# Reworking a minibinder against a Francisella phage tail assembly protein

## The two sequences and the site

The target is a phage tail assembly protein from Francisella, and the sequence used may be only one domain of it.

Target sequence: MNVEKIELRDEVELLDGKKTKTLELREPTRADLAAVHRVAKTDIAREDAMIIRLSGISQESLDNMPICDNNKVVYALEKMGAFDYDPKS

The binder is a minibinder of 89 residues.

Starting design: NDDNEPELVKQVKLRVGDWYARGEIVKQNGIYRIYLEAGPFSSKQRSRFSVKGKTIDDALEAARETVRKQLRDDPDFYNAFMAAIDALA

The predicted pose of the binder on its target:
């Protein structure tokens, strides 16, 4: 399974307590899409759920993430096909 | 009351010139999160972030502060996000 690595400006904490500036994103599966639909009711909230599910980043780190780092993560996930909605529709 | 279940409190979708902006307020586990997204219609470029607060007003102020601090030099994203925040208020 391929892993996309993203270099962040600011350090983040993973759910296992590890701290890193290199966020690793695994490829999404159909099960991942189903899981984020079960736990989040809106398209943007599902993106956060997918980021957490694929990277293991903590919610607190995601809440505090600078926009520049968040844009890198979203771009990588869009490239990987991790989102199933059209934000402009 | 099932505090674990996300509750969509408010949602906005609007156009600011050639830019879209979306905002959502979700309550879960006693916390309000505001999810924001904006981008130009002319490309796949987009930016998103989220903030939290103990009250909706706290979360709205956190969102405004994020835009002021991080998007000061990017007036199109600045204006799109502020319009969405204003519409959520």
């Amino acid at each position: 399974m391929n892993v996309e690595k993203i270099e962040l400006r600011d350090e983040v904490e993973l759910l296992d307590g590890k701290k890193t500036k290199t966020l690793e994103l695994r490829e999404p599966t159909r099960a991942d899409l189903a899981a984020v639909h079960r736990v989040a009711k809106t398209d943007i909230a599902r993106e956060d759920a997918m980021i957490i599910r694929l990277s293991g980043i903590s919610q607190e780190s995601l809440d505090n993430m600078p926009i520049c780092d968040n844009n890198k993560v979203v771009y990588a996930l869009e490239k990987m096909g991790a989102f199933d909605y059209d934000p402009k529709s | 009351n099932d505090d674990n279940e996300p509750e969509l409190v408010k949602q906005v979708k609007l156009r600011v010139g050639d830019w879209y902006a979306r905002g959502e307020i979700v309550k879960q586990n006693g916390i309000y999160r505001i999810y924001l997204e904006a981008g130009p219609f002319s490309s796949k470029q987009r930016s998103r972030f989220s903030v939290k607060g103990k009250t909706i007003d706290d979360a709205l102020e956190a969102a405004r502060e994020t835009v002021r601090k991080q998007l000061r030099d990017d007036p199109d994203f600045y204006n799109a996000f502020m319009a969405a925040i204003d519409a959520l208020a």

Every structure and outcome here is computed, not measured, so experiments could show different effects on binding.

The site on the target combines helices and loops. Its helices present a row of acids (Asp43, Glu47, Asp48, Glu60, Asp63 and Glu78) with nonpolar residues such as Ile44, Ile67 and Val74 among them. The loops add Lys41 and Thr42 on one side, and Tyr85, Pro87, Lys88 and Ser89 near the chain's end. The starting design covers this surface mainly with its four strands, supported by a loop and the end of its first helix. Each round below changes the template, which is the best design so far and at first the starting design.

## Round 1: phenylalanine in place of Glu24, leucine in place of Gln45

Phenylalanine in place of Glu24, on strand 2, is tried together with leucine in place of Gln45, in a loop. The pair ranks level with the template, which stays as it was. Glu24 hydrogen-bonds to the target's Thr42 and lies against Thr42 and Ile44. Phe24 loses the hydrogen bond but still covers both residues, while the backbone of Leu45 gains a hydrogen bond to Lys88. The kept nonpolar contact may offset the lost polar one, though the pair cannot be separated.

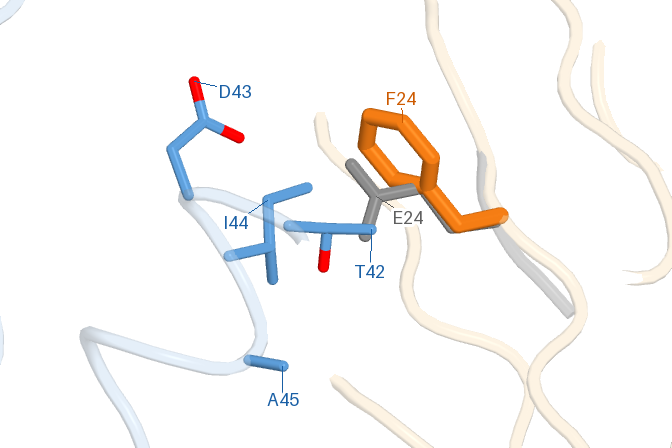
Phenylalanine (orange) in place of the binder's Glu24 (gray), with target residues Thr42, Asp43, Ile44 and Ala45 in blue. Here and below, any dashes link polar atoms that lie close in one sampled model; some don't hold up in repeat predictions, and the text doesn't count them.

## Round 2: phenylalanine in place of Tyr20

Here the change is phenylalanine in place of Tyr20, on strand 2. It makes no real difference to the ranking, and the starting design remains the template. Tyr20 rests against the target's Pro87 and Lys88, and Phe20 does the same. The two side chains differ only by a hydroxyl, which probably contributes little here.

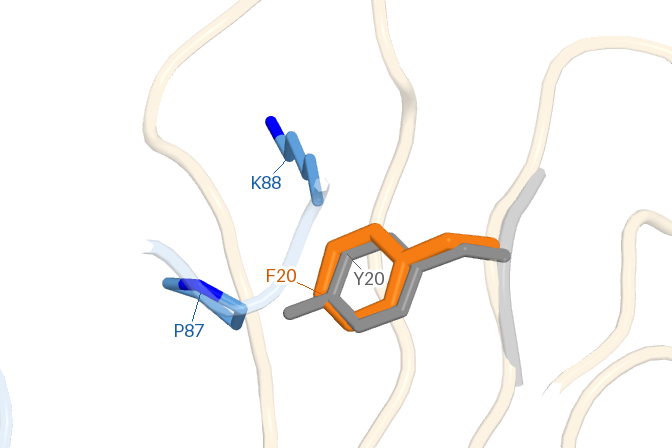
Phenylalanine in place of the binder's Tyr20, beside target residues Pro87 and Lys88.

## Round 3: threonine in place of Phe41

This round puts threonine in place of Phe41, in a loop. The result is a tie, and the template is unchanged. Phe41 lies against the target's Lys88, whereas the smaller Thr41 hardly reaches it. Meanwhile, the backbone of Gln45 gains a hydrogen bond to the same lysine, which may make up for the loss.

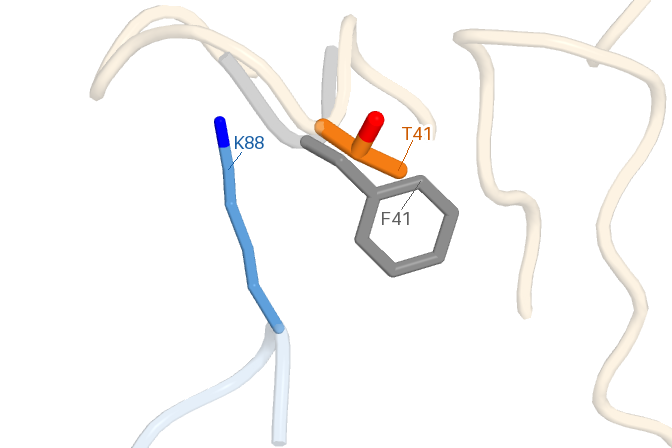
Threonine in place of the binder's Phe41, beside target residue Lys88.

## Round 4: tyrosine in place of Ser47

The next change is tyrosine in place of Ser47, on strand 4. It ranks about the same, so the template carries on unaltered. Ser47 hydrogen-bonds to the target's Asn71; Tyr47 gives that up and lies against Ile67 and Asn71 instead. An aromatic surface appears to serve about as well as a small polar group here.

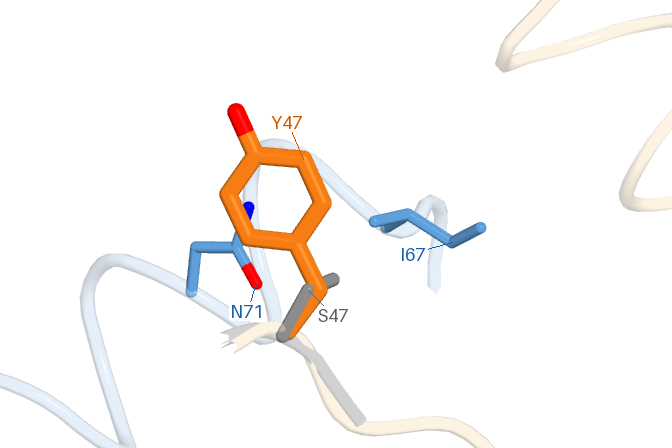
Tyrosine in place of the binder's Ser47, beside target residues Ile67 and Asn71.

## Round 5: threonine in place of Lys13

Threonine in place of Lys13, on strand 1, is the change. The ranking barely moves, and the starting design is still the template. The side chain of Lys13 hydrogen-bonds to the backbone of the target's Ser89, while Thr13 makes no lasting contact. That single bond, at the end of the target chain, is probably worth little in this template.

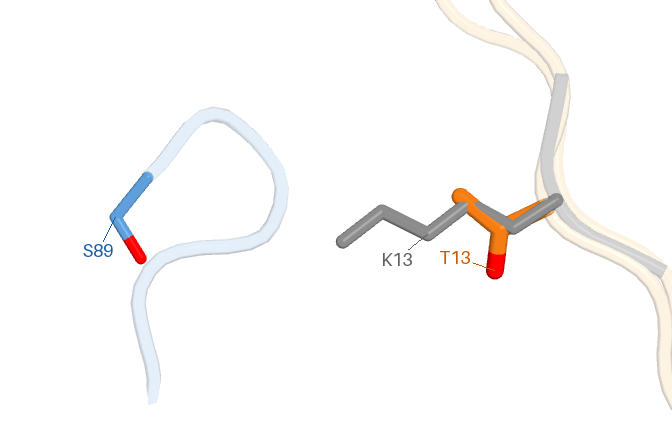
Threonine in place of the binder's Lys13, beside target residue Ser89.

## Round 6: phenylalanine in place of Arg33

Phenylalanine in place of Arg33, on strand 3, comes next. It ranks far worse and is not kept. Arg33 forms a salt bridge with the target's Asp63 and lies against Gln59. With Phe33 the model no longer places the binder reliably, so its new contacts cannot be read. Phenylalanine has no charge to offer Asp63, which is a likely part of the problem.

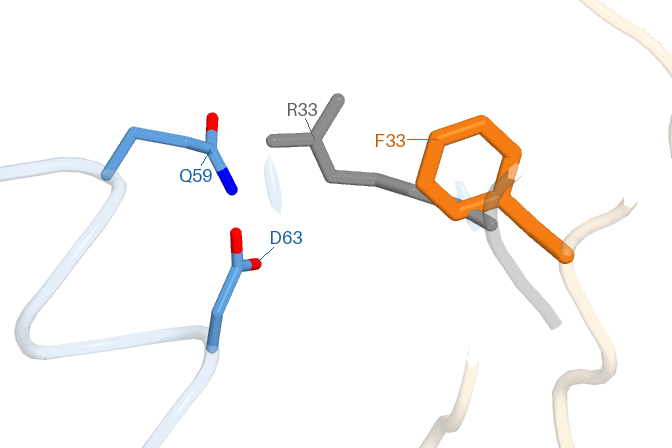
Phenylalanine in place of the binder's Arg33, beside target residues Gln59 and Asp63.

## Round 7: lysine in place of Arg33, tyrosine in place of Phe49

Two changes are made together: lysine in place of Arg33, on strand 3, and tyrosine in place of Phe49, on strand 4. The double change ranks about equal to the template, which is retained. Lys33 keeps the salt bridge with the target's Asp63 and adds one with Asp48, and Tyr49 stays against Ile67 as Phe49 does. Several contacts elsewhere disappear, including the hydrogen bond from Glu37 to Tyr85. The kept positive charge at position 33 may be what spares this design the fate of Phe33.

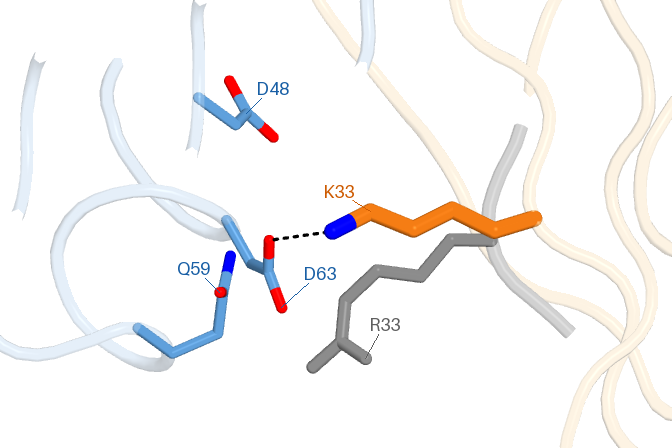
Lysine in place of the binder's Arg33, beside target residues Asp48, Gln59 and Asp63.

## Round 8: asparagine in place of Glu37

This round tests asparagine in place of Glu37, on strand 3. It ranks far better than the starting design and becomes the new template. Glu37 hydrogen-bonds to the target's Tyr85 but sits close to Glu47, another negative charge. Asn37 keeps the bond to Tyr85 and also rests against Ile44. Removing the repulsion between two acids probably explains much of the modelled gain.

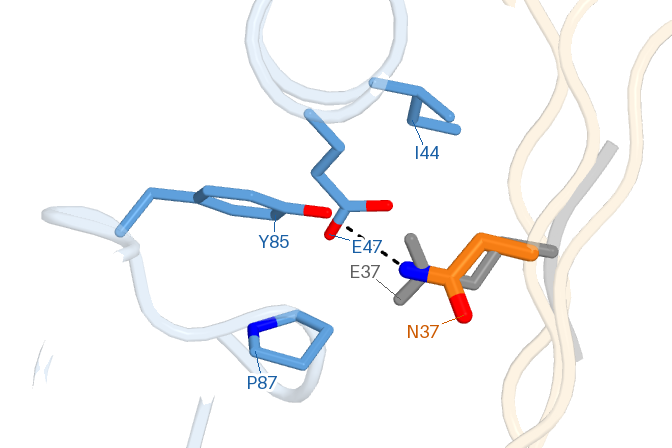
Asparagine in place of the binder's Glu37, beside target residues Ile44, Glu47, Tyr85 and Pro87.

## Round 9: glutamine in place of Arg22

With Asn37 in the template, glutamine takes the place of Arg22, on strand 2. The modelled interaction gets weaker, and the change is dropped. Arg22 forms a salt bridge with the target's Asp43 and lies against Pro87. Gln22 manages only a hydrogen bond to the backbone of Pro87, and Glu24 next door loses its bonds to the backbone of Asp43 and Ile44. Glutamine is polar but uncharged, so it cannot replace the salt bridge.

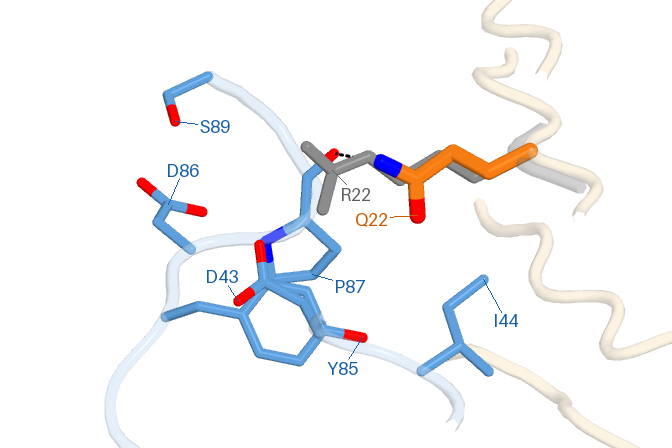
Glutamine in place of the binder's Arg22, beside target residues Asp43, Ile44, Tyr85, Asp86, Pro87 and Ser89.

## Round 10: alanine in place of Lys44, tyrosine in place of Arg46

Alanine in place of Lys44 and tyrosine in place of Arg46, both in a loop, are tried as a pair. Together they rank far worse, and the template keeps its lysine and arginine. Arg46 forms salt bridges with the target's Glu47 and Glu78; Tyr46 retains the contacts with Val74 and Pro87 but has only a hydrogen bond to Glu47. Lys44 and Ala44 alike only graze Glu78 and Lys88. Losing two positive charges near acids is a plausible cause, but the pair does not show which loss matters more.

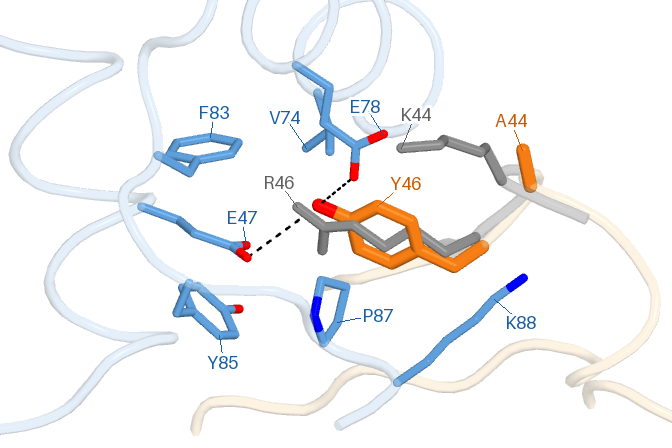
Tyrosine in place of the binder's Arg46 and alanine in place of Lys44, near target residues Glu47, Val74, Glu78, Phe83, Tyr85, Pro87 and Lys88.

## Round 11: serine in place of Glu24

Serine in place of Glu24 returns to strand 2. It ranks worse, and Glu24 stays. In this template Glu24 hydrogen-bonds to the target's Thr42 and to the backbone of Asp43, Ile44 and Ala45, while also covering Thr42 and Ile44. Ser24 only grazes Thr42, and Arg22 loses its salt bridge with Asp43. Serine is probably too small to fill the place that glutamate, or the phenylalanine of Round 1, can cover.

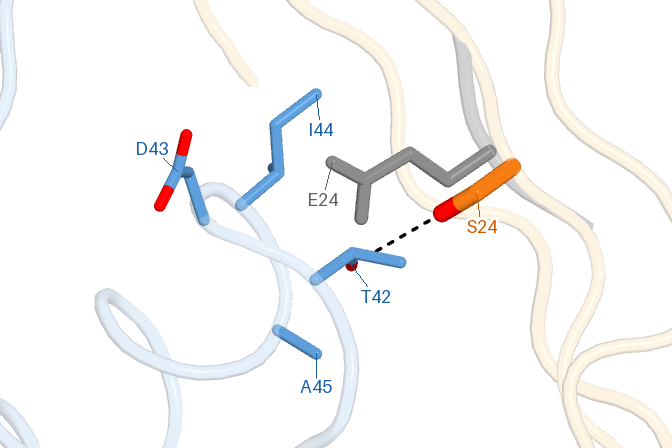
Serine in place of the binder's Glu24, beside target residues Thr42, Asp43, Ile44 and Ala45.

## Round 12: isoleucine in place of Arg33

The change is isoleucine in place of Arg33, on strand 3. The design ranks far worse, and the template does not move. Arg33's salt bridge with the target's Asp63 and its contact with Gln59 both vanish, and Ile33 holds on to nothing steadily. As with phenylalanine, a nonpolar side chain leaves Asp63 without a partner, which likely accounts for part of the drop.

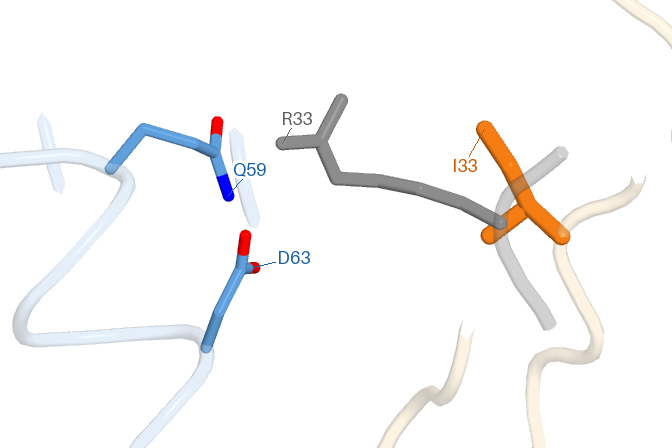
Isoleucine in place of the binder's Arg33, beside target residues Gln59 and Asp63.

## Round 13: tyrosine in place of Asn37, histidine in place of Lys52

Tyrosine in place of Asn37, on strand 3, is paired with histidine in place of Lys52, on strand 4. The pair ranks far worse and is set aside. Tyr37 still covers the target's Ile44 and adds Pro87, but loses the hydrogen bond to Tyr85. His52 rests against Asp63 without the salt bridges that Lys52 makes with Glu60 and Asp63. The missing salt bridges are a likely factor, although the blame cannot be divided between the two changes.

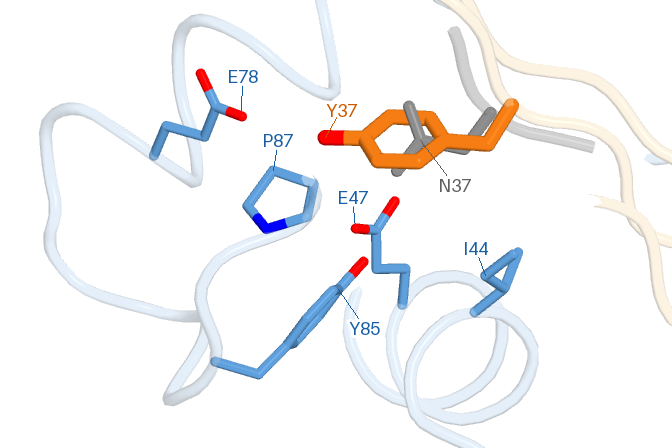
Tyrosine in place of the binder's Asn37, beside target residues Ile44, Glu47, Glu78, Tyr85 and Pro87.

## Round 14: tyrosine in place of Phe49

Tyrosine in place of Phe49, on strand 4, is now tried alone. It ranks on a par with the template, which continues as before. Both side chains lie against the target's Ile67. Since both are aromatic and similar in size, the added hydroxyl seems neither to help nor to harm.

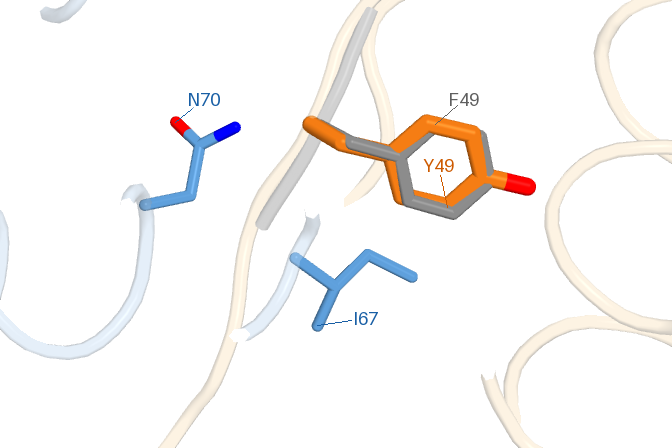
Tyrosine in place of the binder's Phe49, beside target residues Ile67 and Asn70.

## Round 15: glutamate in place of Lys13

Glutamate in place of Lys13 revisits strand 1. The predicted ranking falls far below that of the template, which is kept. Lys13 hydrogen-bonds to the backbone of the target's Ser89 and rests against it, while Glu13 only grazes it. Arg22 and Glu24 also lose bonds around Asp43 and Ile44. Threonine gives up the Ser89 contact at little cost in the earlier template, so the reversed charge may be what hurts, in a site rich in acids.

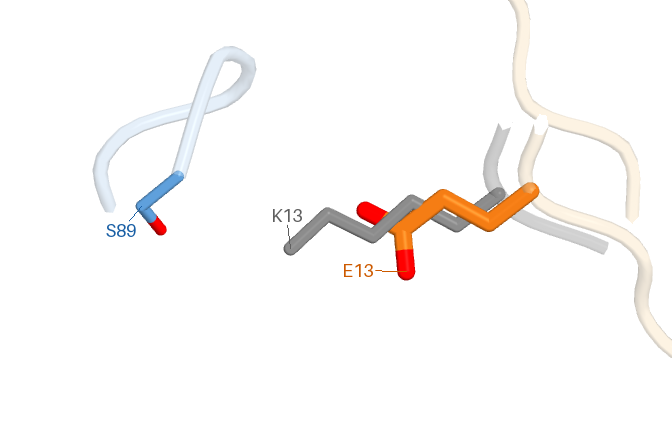
Glutamate in place of the binder's Lys13, beside target residue Ser89.

## Round 16: leucine in place of Phe41, glycine in place of Ser43

Leucine in place of Phe41 and glycine in place of Ser43, both in a loop, go in together. The modelled interaction gets stronger, and both changes pass into the template alongside Asn37. The backbones of residues 41 and 43 hydrogen-bond to the target's Lys88 before and after, but Leu41 lacks the side-chain contact that Phe41 makes with that lysine. The contacts therefore do not explain the gain, and neither change can claim it alone.

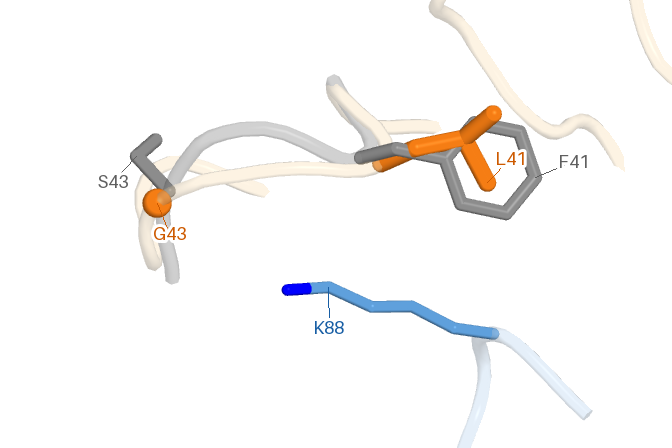
Leucine in place of the binder's Phe41 and glycine in place of Ser43, beside target residue Lys88.

## Round 17: aspartate in place of Pro6

Aspartate in place of Pro6, in a loop, is the next change. It ranks worse, and Pro6 is retained. Pro6 lies against the target's Lys41; Asp6 swaps this for a hydrogen bond from its backbone to the same residue, and Glu24 loses its bond to the backbone of Asp43. An acid near a lysine looks attractive on paper, but no salt bridge forms in the model, and the lost nonpolar contact may count for more.

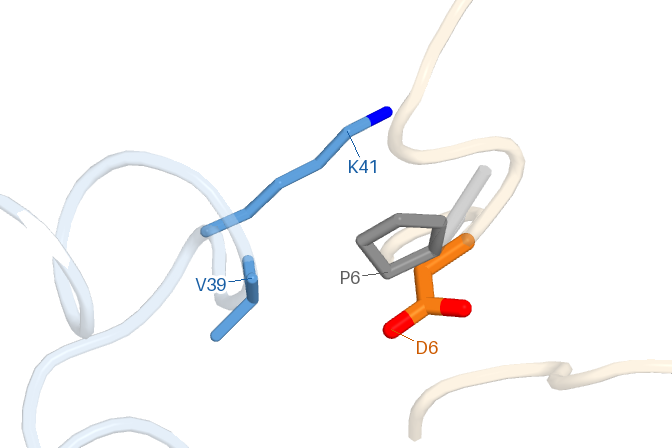
Aspartate in place of the binder's Pro6, beside target residues Val39 and Lys41.

## Round 18: phenylalanine in place of Leu36

Phenylalanine in place of Leu36, on strand 3, is made in the template carrying Asn37, Leu41 and Gly43. It ranks better and is taken into the template. Leu36 only grazes the target's Ile44, and so does Phe36. The one gain listed is elsewhere, where Arg48 now lies against Asn70. These contacts hardly account for the improvement, so its cause stays open.

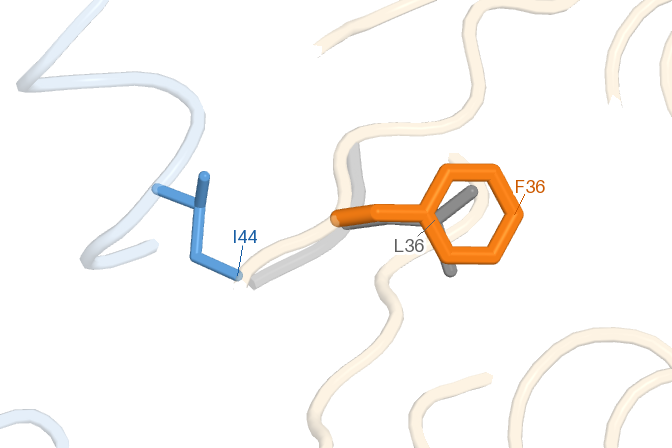
Phenylalanine in place of the binder's Leu36, beside target residue Ile44.

## The best design

The best design is the one from Round 18. It differs from the starting design by Phe36, Asn37, Leu41 and Gly43, and is predicted to rank far better.

Final design: NDDNEPELVKQVKLRVGDWYARGEIVKQNGIYRIYFNAGPLSGKQRSRFSVKGKTIDDALEAARETVRKQLRDDPDFYNAFMAAIDALA

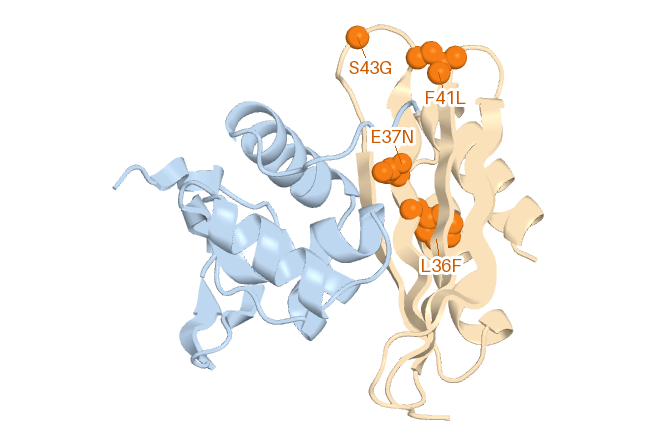
The whole final complex, with the target in pale blue, the binder in pale orange and the side chains that differ from the starting design as orange spheres.

## What this target wants from a binder

The predictions favor a binder that meets the target's acids with positive charge. Position 33 gives the clearest case: phenylalanine and isoleucine both rank far worse there, while lysine, tested together with Tyr49, holds level. Arg22 should stay charged to pair with Asp43. Arg46 and Lys52 probably matter for the same reason, though each is tested only in a pair. Arg48 bridges Glu47 and Asp48 in the final model but is never changed, so its importance is untested.

Negative charge needs care. At position 37, beside Glu47, neutral asparagine is favored over glutamate, and at position 13 glutamate is best avoided. Glu24 is the exception, since it hydrogen-bonds along the stretch from Thr42 to Ala45. Serine is a poor substitute there, whereas phenylalanine, tested with Leu45 in the starting design, costs nothing.

Nonpolar and aromatic side chains suit the rest of the site. Position 20 needs an aromatic ring against Pro87 and Lys88, as far as tyrosine and phenylalanine show, and position 49 accepts either one against Ile67. Proline is favored over aspartate at position 6, beside Lys41. Position 47 tolerates both serine and tyrosine. Phenylalanine at position 36, and leucine and glycine together at 41 and 43, are also favored, but for reasons the contacts do not reveal.